User: What surface does this nanobody cover on its target, a negative regulator of proteolysis from Lactococcus?

Target: MIKVYYRNSCNSSKQALAWFEKYNIDVEKLKINKITKTELIKTLSLSDKGLKEIVKRSNKANSKAMKQITSLKEMSFNDGITTLLEHPSLLQTPIILEGDKFLVGYNADEIRQFLPPEYRRKALR

Starting nanobody: QVQLQESGGGLVQPGGSLRLSCAASGLRISISIMGWFRQAPGKEREFVAMIRGSGGSTDYADSVKGRFTISRDNGKNTVYLQMDSLKPEDTAVYYCAAGFQGFRSDYSPSGYASWGQGTQVTVSS

Folding the sequences together gives this model.
């Protein structure tokens, strides 16, 4: 089951949810504050960019959020994860998970990894 | 779930060699920060070596430089610690650890998310 952790005020979340609806792909929609420690660690384990990939980028965060994100980089892993779970507003949305597949943010090419095999074959033709 | 399994420990005479292995599941070592730590009786766990996922750069504690070599086999998802010219001071339980990019530098145990159970290395005549 594909899980989509989203935020209502996020255009990338809206784009991802619309894309799944367009392709008639059922997903479990979860607000970002429902993300668990296990799911954050799973996302990090799949990411070659690590923390940088899962937090809001400078163009998406106000100055207060950017100060908090900067302070994360000075924290140990354990403290950093705790801070993210307490402050999910620092996370980039959407966070999309299915088994060993993940995507953070919206990307029109990378989101295709979530197509069922028959749709992916048809979409490539 | 991330799991790390160390092996290859044992009893060896001073000047001898051992090769430790750490088999990983639930994460890809090619994109993770992997480290070896050790803990002698009555002492705190101390950094031995690390290998970074991107680029594969390595770092070592001063006490082991030139004697120990960290390496990995991405196909087997396994990290190794080759230990040469062993000294009685190297006697400890050796732990494999896994971390993620972007948090504070990981010469300390607090920078690592997952740990193995440890393997005993004893250097004695």
């Amino acid at each position: 089951m594909i899980k989509v952790y989203y935020r209502n005020s996020c255009n990338s979340s809206k784009q991802a949810l619309a894309w799944f609806e367009k392709y008639n792909i059922d997903v479990e929609k979860l607000k970002i504050n429902k993300i668990t420690k296990t799911e954050l660690i799973k996302t990090l384990s799949l990411s070659d960019k690590g923390l940088k990939e899962i937090v809001k980028r400078s163009n998406k965060a106000n100055s207060k959020a950017m100060k908090q994100i900067t302070s994360l980089k000075e924290m140990s892993f354990n403290d950093g994860i705790t801070t993210l779970l307490e402050h999910p507003s620092l996370l980039q949305t959407p966070i999309i998970l299915e088994g060993d597949k993940f995507l953070v943010g919206y990307n029109a090419d990378e989101i295709r990894q979530f197509l069922p095999p028959e749709y992916r074959r048809k979409a490539l033709r | 779930q991330v799991q790390l399994q160390e092996s290859g420990g044992g009893l060896v005479q001073p000047g001898g060699s051992l090769r430790l292995s750490c088999a990983a599941s639930g994460l890809r070592i090619s994109i993770s920060i992997m480290g070896w730590f050790r803990q002698a009786p009555g002492k705190e766990r101390e950094f031995v070596a690390m290998i970074r996922g991107s680029g594969g750069s390595t770092d070592y504690a001063d006490s082991v430089k030139g004697r120990f070599t960290i390496s990995r086999d991405n196909g087997k998802n396994t990290v190794y610690l080759q230990m040469d010219s062993l000294k009685p001071e190297d006697t400890a339980v050796y732990y494999c650890a896994a971390g993620f990019q972007g948090f504070r530098s990981d010469y300390s145990p607090s920078g690592y998310a997952s740990w193995g159970q440890g393997t005993q290395v004893t250097v004695s005549s």

Model: It covers a patch of helices and loops, with residues numbered sequentially along each chain. The binder's CDR3 lays Phe100 and Phe103 against a largely hydrophobic surface that includes the target's Ile41, Leu44, Leu51 and Phe77. It also hydrogen-bonds to the target's backbone at Leu51 and from Lys73 to Met75, while CDR1 rests against the target's Asp48. All structures and outcomes here are computed, and none is measured.

User: With the starting nanobody as the incumbent, what does G102Y do?

Model: It is predicted to destabilize the complex severely. Gly102, in CDR3, only grazes the target's Leu51 and Lys73, yet with tyrosine there the binder has no reliable placement. The ring may lack room, or the loop may need a backbone shape that glycine adopts most easily.

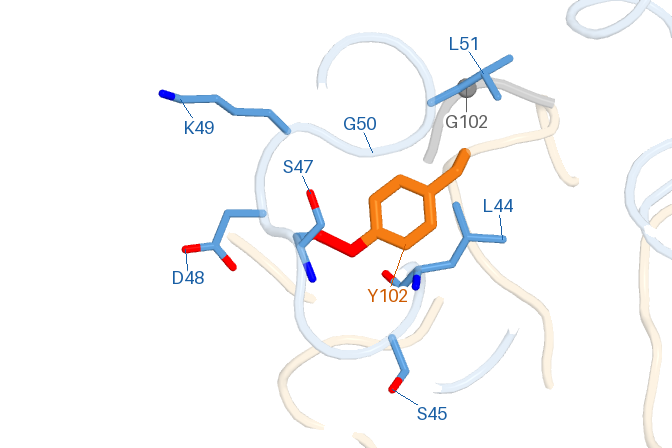
G102Y near the target's Leu44 and Ser47 to Leu51, with the old side chain gray, the new one orange and target residues blue. Throughout, dashed lines are the polar contacts of just the one model drawn; a bond that most other predictions lack is treated as absent in the text.

User: And F103Y, next door?

Model: This mutant is predicted to destabilize the complex. Phe103 packs against the target's Leu44, Leu51, Ser76, Phe77 and Gly80, whereas tyrosine keeps only Leu51 and Phe77. The binder's Arg104 gains a salt bridge to the target's Glu74 but loses its backbone hydrogen bond with Met75. The added hydroxyl probably suits this greasy site poorly.

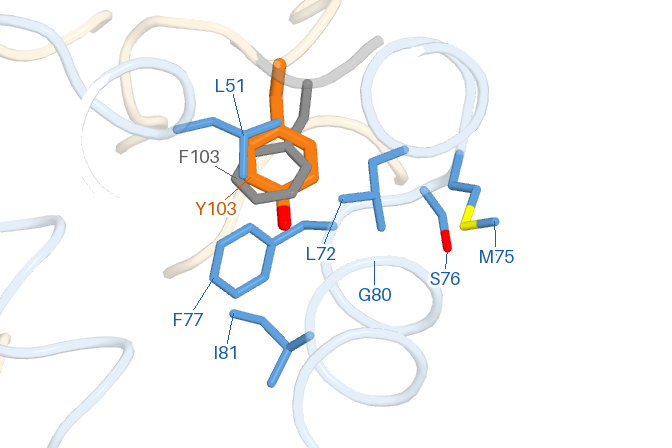
F103Y among the target's Leu51, Leu72, Met75, Phe77 and Ile81.

User: What about G111A?

Model: The prediction is a less stable complex. Glycine and alanine at this CDR3 position both just brush the target's Ser76 and Phe77, so the contacts do not explain the loss.

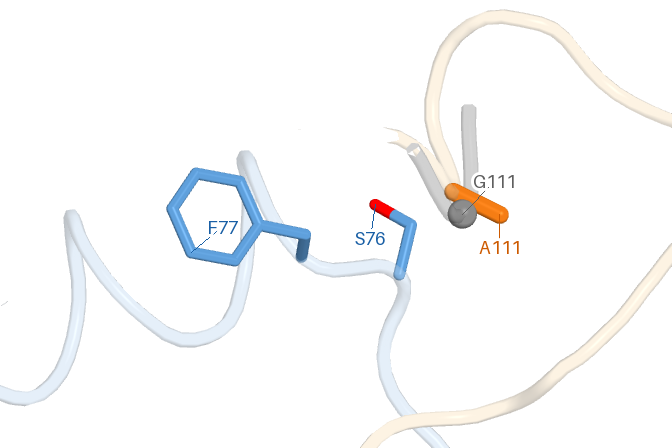
G111A beside the target's Ser76 and Phe77.

User: How does G102Y+G111R fare?

Model: Strong destabilization is predicted. Both glycines lie close to the target, and with bulky replacements no dependable binding arrangement emerges. G102Y does that alone, so this mutant says little about the arginine.

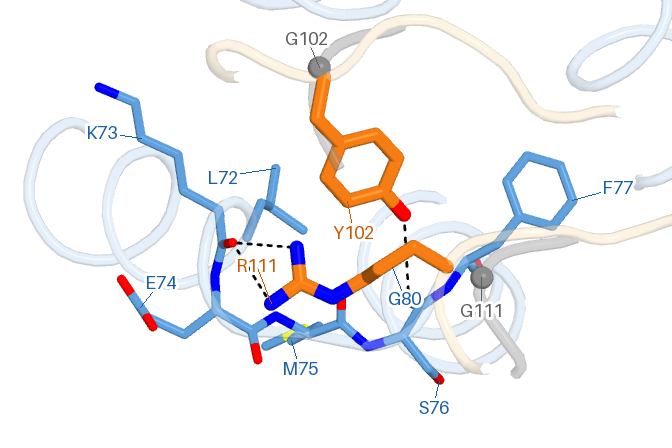
G102Y+G111R with the target's Leu72 to Phe77 and Gly80.

User: What happens with I31T+D106L?

Model: The pair is predicted to stabilize the complex and becomes the incumbent. In CDR1, Thr31 packs against the target's Asp48 as isoleucine does, and its hydroxyl adds a hydrogen bond to the backbone of Ser45. Position 106, in CDR3, has no lasting contact as either residue. Nearby, the binder's Arg104 shifts its packing from the target's Glu74 to Ser76, which Phe103 releases. The new hydrogen bond may help, but neither change is tested alone.

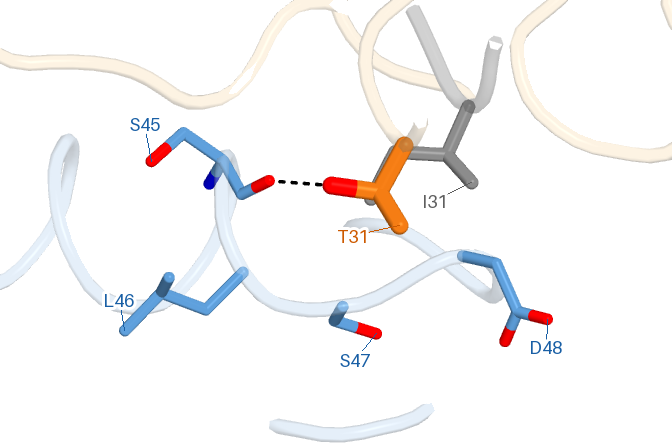
I31T beside the target's Ser45 to Asp48.

User: On that incumbent, what does Q101V+G102L do?

Model: It is predicted to destabilize the complex greatly. The incumbent's Gln101 makes a backbone hydrogen bond with the target's Leu51, and Gly102 skims Leu51, Leu72 and Lys73. The mutant cannot be placed with confidence. Crowding at 102 is plausible, though the valine may contribute too.

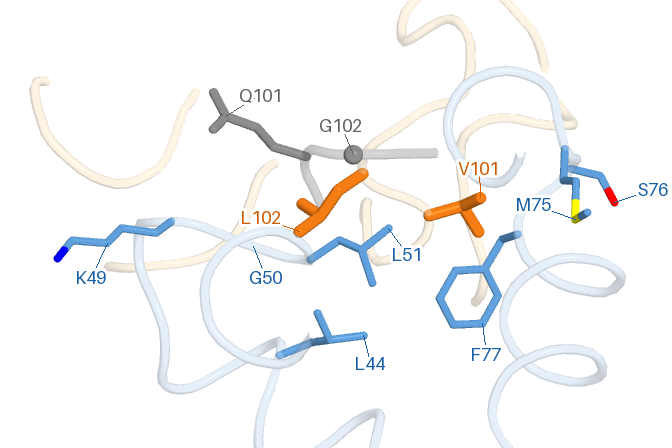
Q101V+G102L laid onto the earlier design's pose, near the target's Leu44, Leu51 and Phe77.

User: And L27F+G102N?

Model: A large loss of stability is predicted. Leu27, in CDR1, only lightly touches the target's Ser45. With a ring there and an amide at 102, the binding position becomes uncertain, and this mutant cannot separate the two effects.

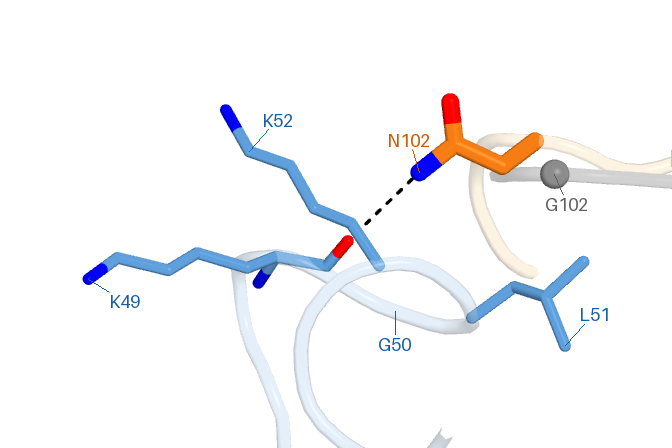
G102N near the target's Lys49 to Lys52.

User: What about G102N alone?

Model: It too is predicted to destabilize the complex sharply. The light contact with the target's Leu51, Leu72 and Lys73 gives way to no trustworthy pose, so L27F is not needed to explain the previous result. A modest polar side chain fares like tyrosine, suggesting a need for glycine's size or flexibility.

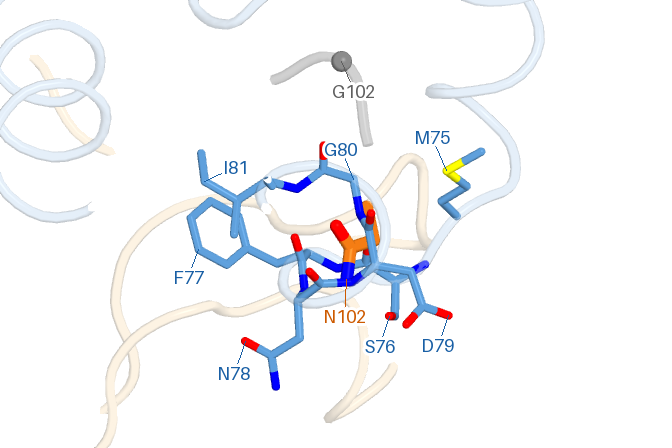
G102N laid onto the earlier design's pose, with the target's Met75 to Ile81.

User: What comes of R104S+Y107N?

Model: These CDR3 changes are predicted to stabilize the complex, and both carry forward. Arg104 hydrogen-bonds to the target's backbone at Lys73, Glu74 and Met75 and packs against Met75 and Ser76. Ser104 keeps the backbone bond with Met75, reaches the Lys73 backbone with its hydroxyl and packs against Glu74. A short polar side chain seems sufficient along this exposed backbone. Position 107 makes no persistent contact either way.

Elsewhere, the binder's Arg28 gains a hydrogen bond to the target's Leu46 backbone and a salt bridge to Asp48. The binder's Gln101 gains a bond to the Asp48 backbone, while Thr31 loses its bond to Ser45. The binder may be seated a little differently, and neither change can take sole credit.

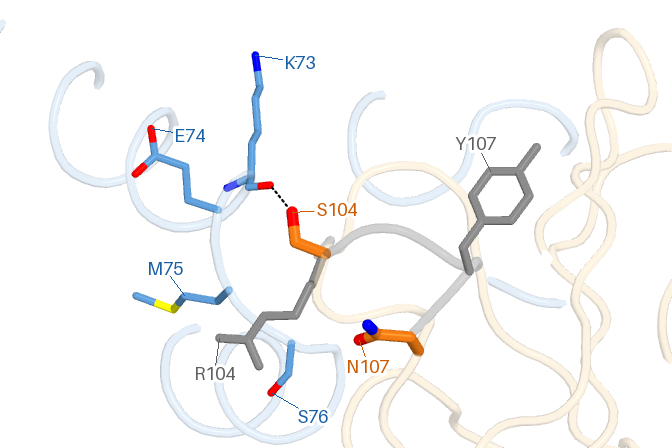
R104S+Y107N with the target's Lys73 to Ser76.

User: How does I29V compare with this incumbent?

Model: Predicted stability is essentially unchanged, so the incumbent stays. Neither residue at this CDR1 position keeps in touch with the target, and removing a methyl group apparently matters little.

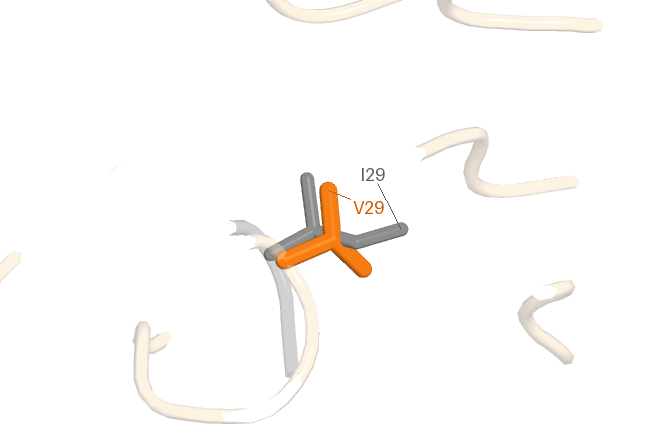
I29V, with no target residue close enough to be drawn.

User: And G26V+S110P?

Model: Together they are predicted to destabilize the complex greatly. In CDR1, Gly26 hydrogen-bonds through its backbone to the target's Ser45, and valine loses that contact. In CDR3, Ser110 forms backbone bonds with the target's Phe77 and Asn78 and packs against Asn78. Proline, which has no backbone NH to donate, keeps only the Phe77 bond.

The binder's Arg28 and Gln101 also lose their recently gained links to the target's Leu46 and Asp48. Thr31 regains its bond to Ser45 and Phe103 gains packing on Leu44, evidently too little to compensate. Either change could be responsible.

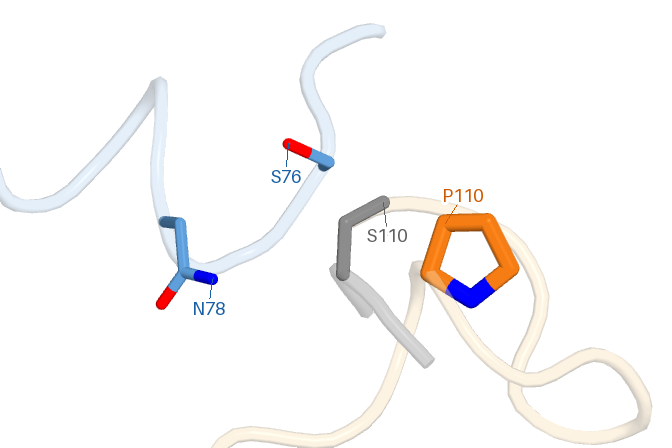
S110P beside the target's Ser76 and Asn78.

User: What does R28Y+G102A do?

Model: The complex is predicted to be far less stable, with no settled binding mode. Tyrosine cannot replace the salt bridge from CDR1's Arg28 to the target's Asp48, and the bond to the Leu46 backbone is also at stake. Alanine, though small, replaces the sensitive Gly102. Their effects cannot be told apart.

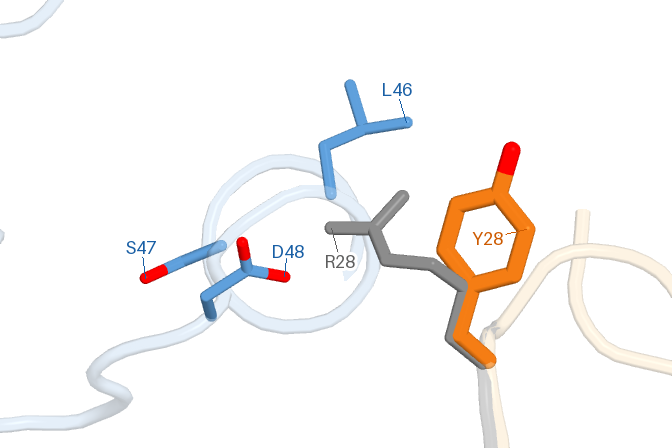
R28Y laid onto the earlier design's pose, beside the target's Leu46 to Asp48.

User: What about L27N+F100L?

Model: This mutant is predicted to destabilize the complex heavily. In the incumbent, Leu27 packs against the target's Ser45, and Phe100 spans Ile41, Leu44, Ser45 and Phe77. After the changes, the binder finds no convincing position. Leucine may be too small to replace the ring and asparagine too polar to pack well, but neither is isolated.

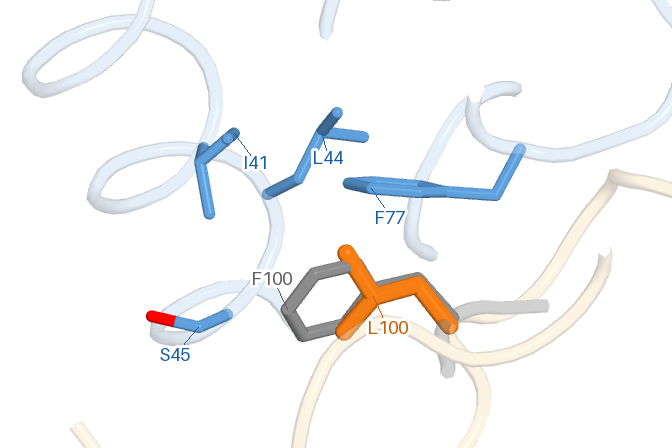
F100L against the target's Ile41, Leu44, Ser45 and Phe77.

User: And G102P+G111D?

Model: Severe destabilization is predicted, and the pose is unresolved. Proline restricts the backbone beside the target's Leu51, Leu72 and Lys73, while aspartate brings a charge near Ser76 and Phe77. Either could interfere, since both glycines are sensitive even when replaced singly.

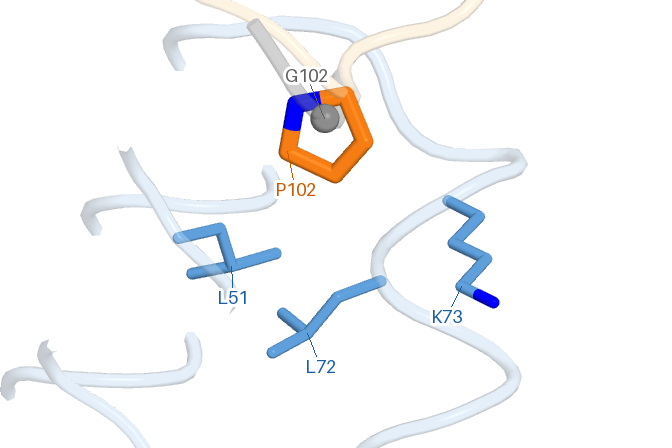
G102P beside the target's Leu51, Leu72 and Lys73.

User: What does S105G do?

Model: It is predicted to stabilize the complex and becomes the incumbent. Ser105, in CDR3, packs against the target's Ser76, whereas glycine makes no sustained contact. The contacts therefore do not explain the gain, though extra flexibility might let the loop settle more comfortably.

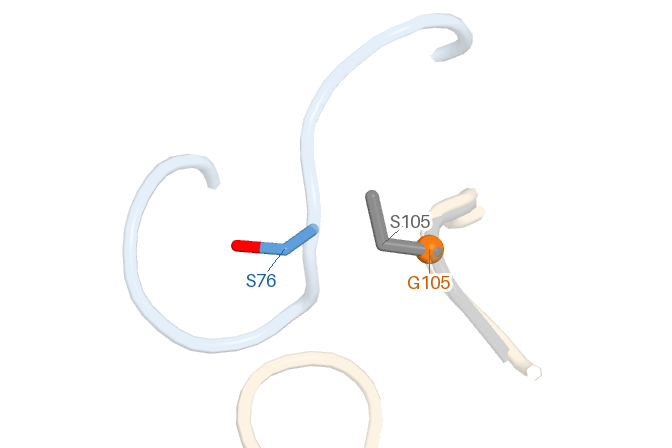
S105G beside the target's Ser76.

User: Which design is best overall, and what does this target want?

Model: The best carries I31T+R104S+S105G+D106L+Y107N. Its complex is predicted to be far more stable than the starting one, with a confidently modelled interface.

Final nanobody: QVQLQESGGGLVQPGGSLRLSCAASGLRISTSIMGWFRQAPGKEREFVAMIRGSGGSTDYADSVKGRFTISRDNGKNTVYLQMDSLKPEDTAVYYCAAGFQGFSGLNSPSGYASWGQGTQVTVSS

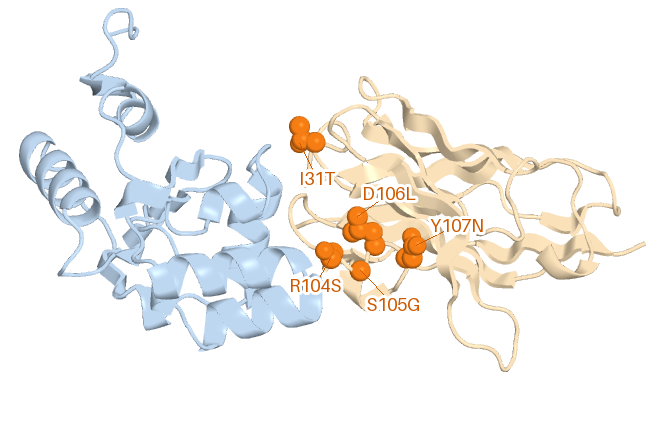
The whole final complex, with the target pale blue, the binder pale orange and side chains that differ from the start as orange spheres.

The predictions favor hydrophobic rings at the binder's positions 100 and 103. Phe100 covers the target's Ile41, Leu44, Ser45 and Phe77, while Phe103 covers Leu51, Ser76, Phe77 and Gly80, with Ala113 also against Phe77.

Around that core, they favor hydrogen bonds to the target's backbone: Gln101 to Asp48 and Leu51, a small polar Ser104 to Lys73 and Met75, and Ser110 to Phe77 and Asn78. In CDR1, Gly26 and Leu27 meet the target's Ser45, Arg28 bonds to the Leu46 backbone, and Thr31 rests on Asp48. Support for these side chains comes from their contacts and from paired changes, so it is less certain.

Single changes give firmer guidance, favoring glycine at 102, 105 and 111 and phenylalanine over tyrosine at 103. Proline at 110 and valine at 26 are suspect as a pair. Above all, the predictions argue against replacing Gly102, since every mutant that does so is expected to destabilize the complex greatly.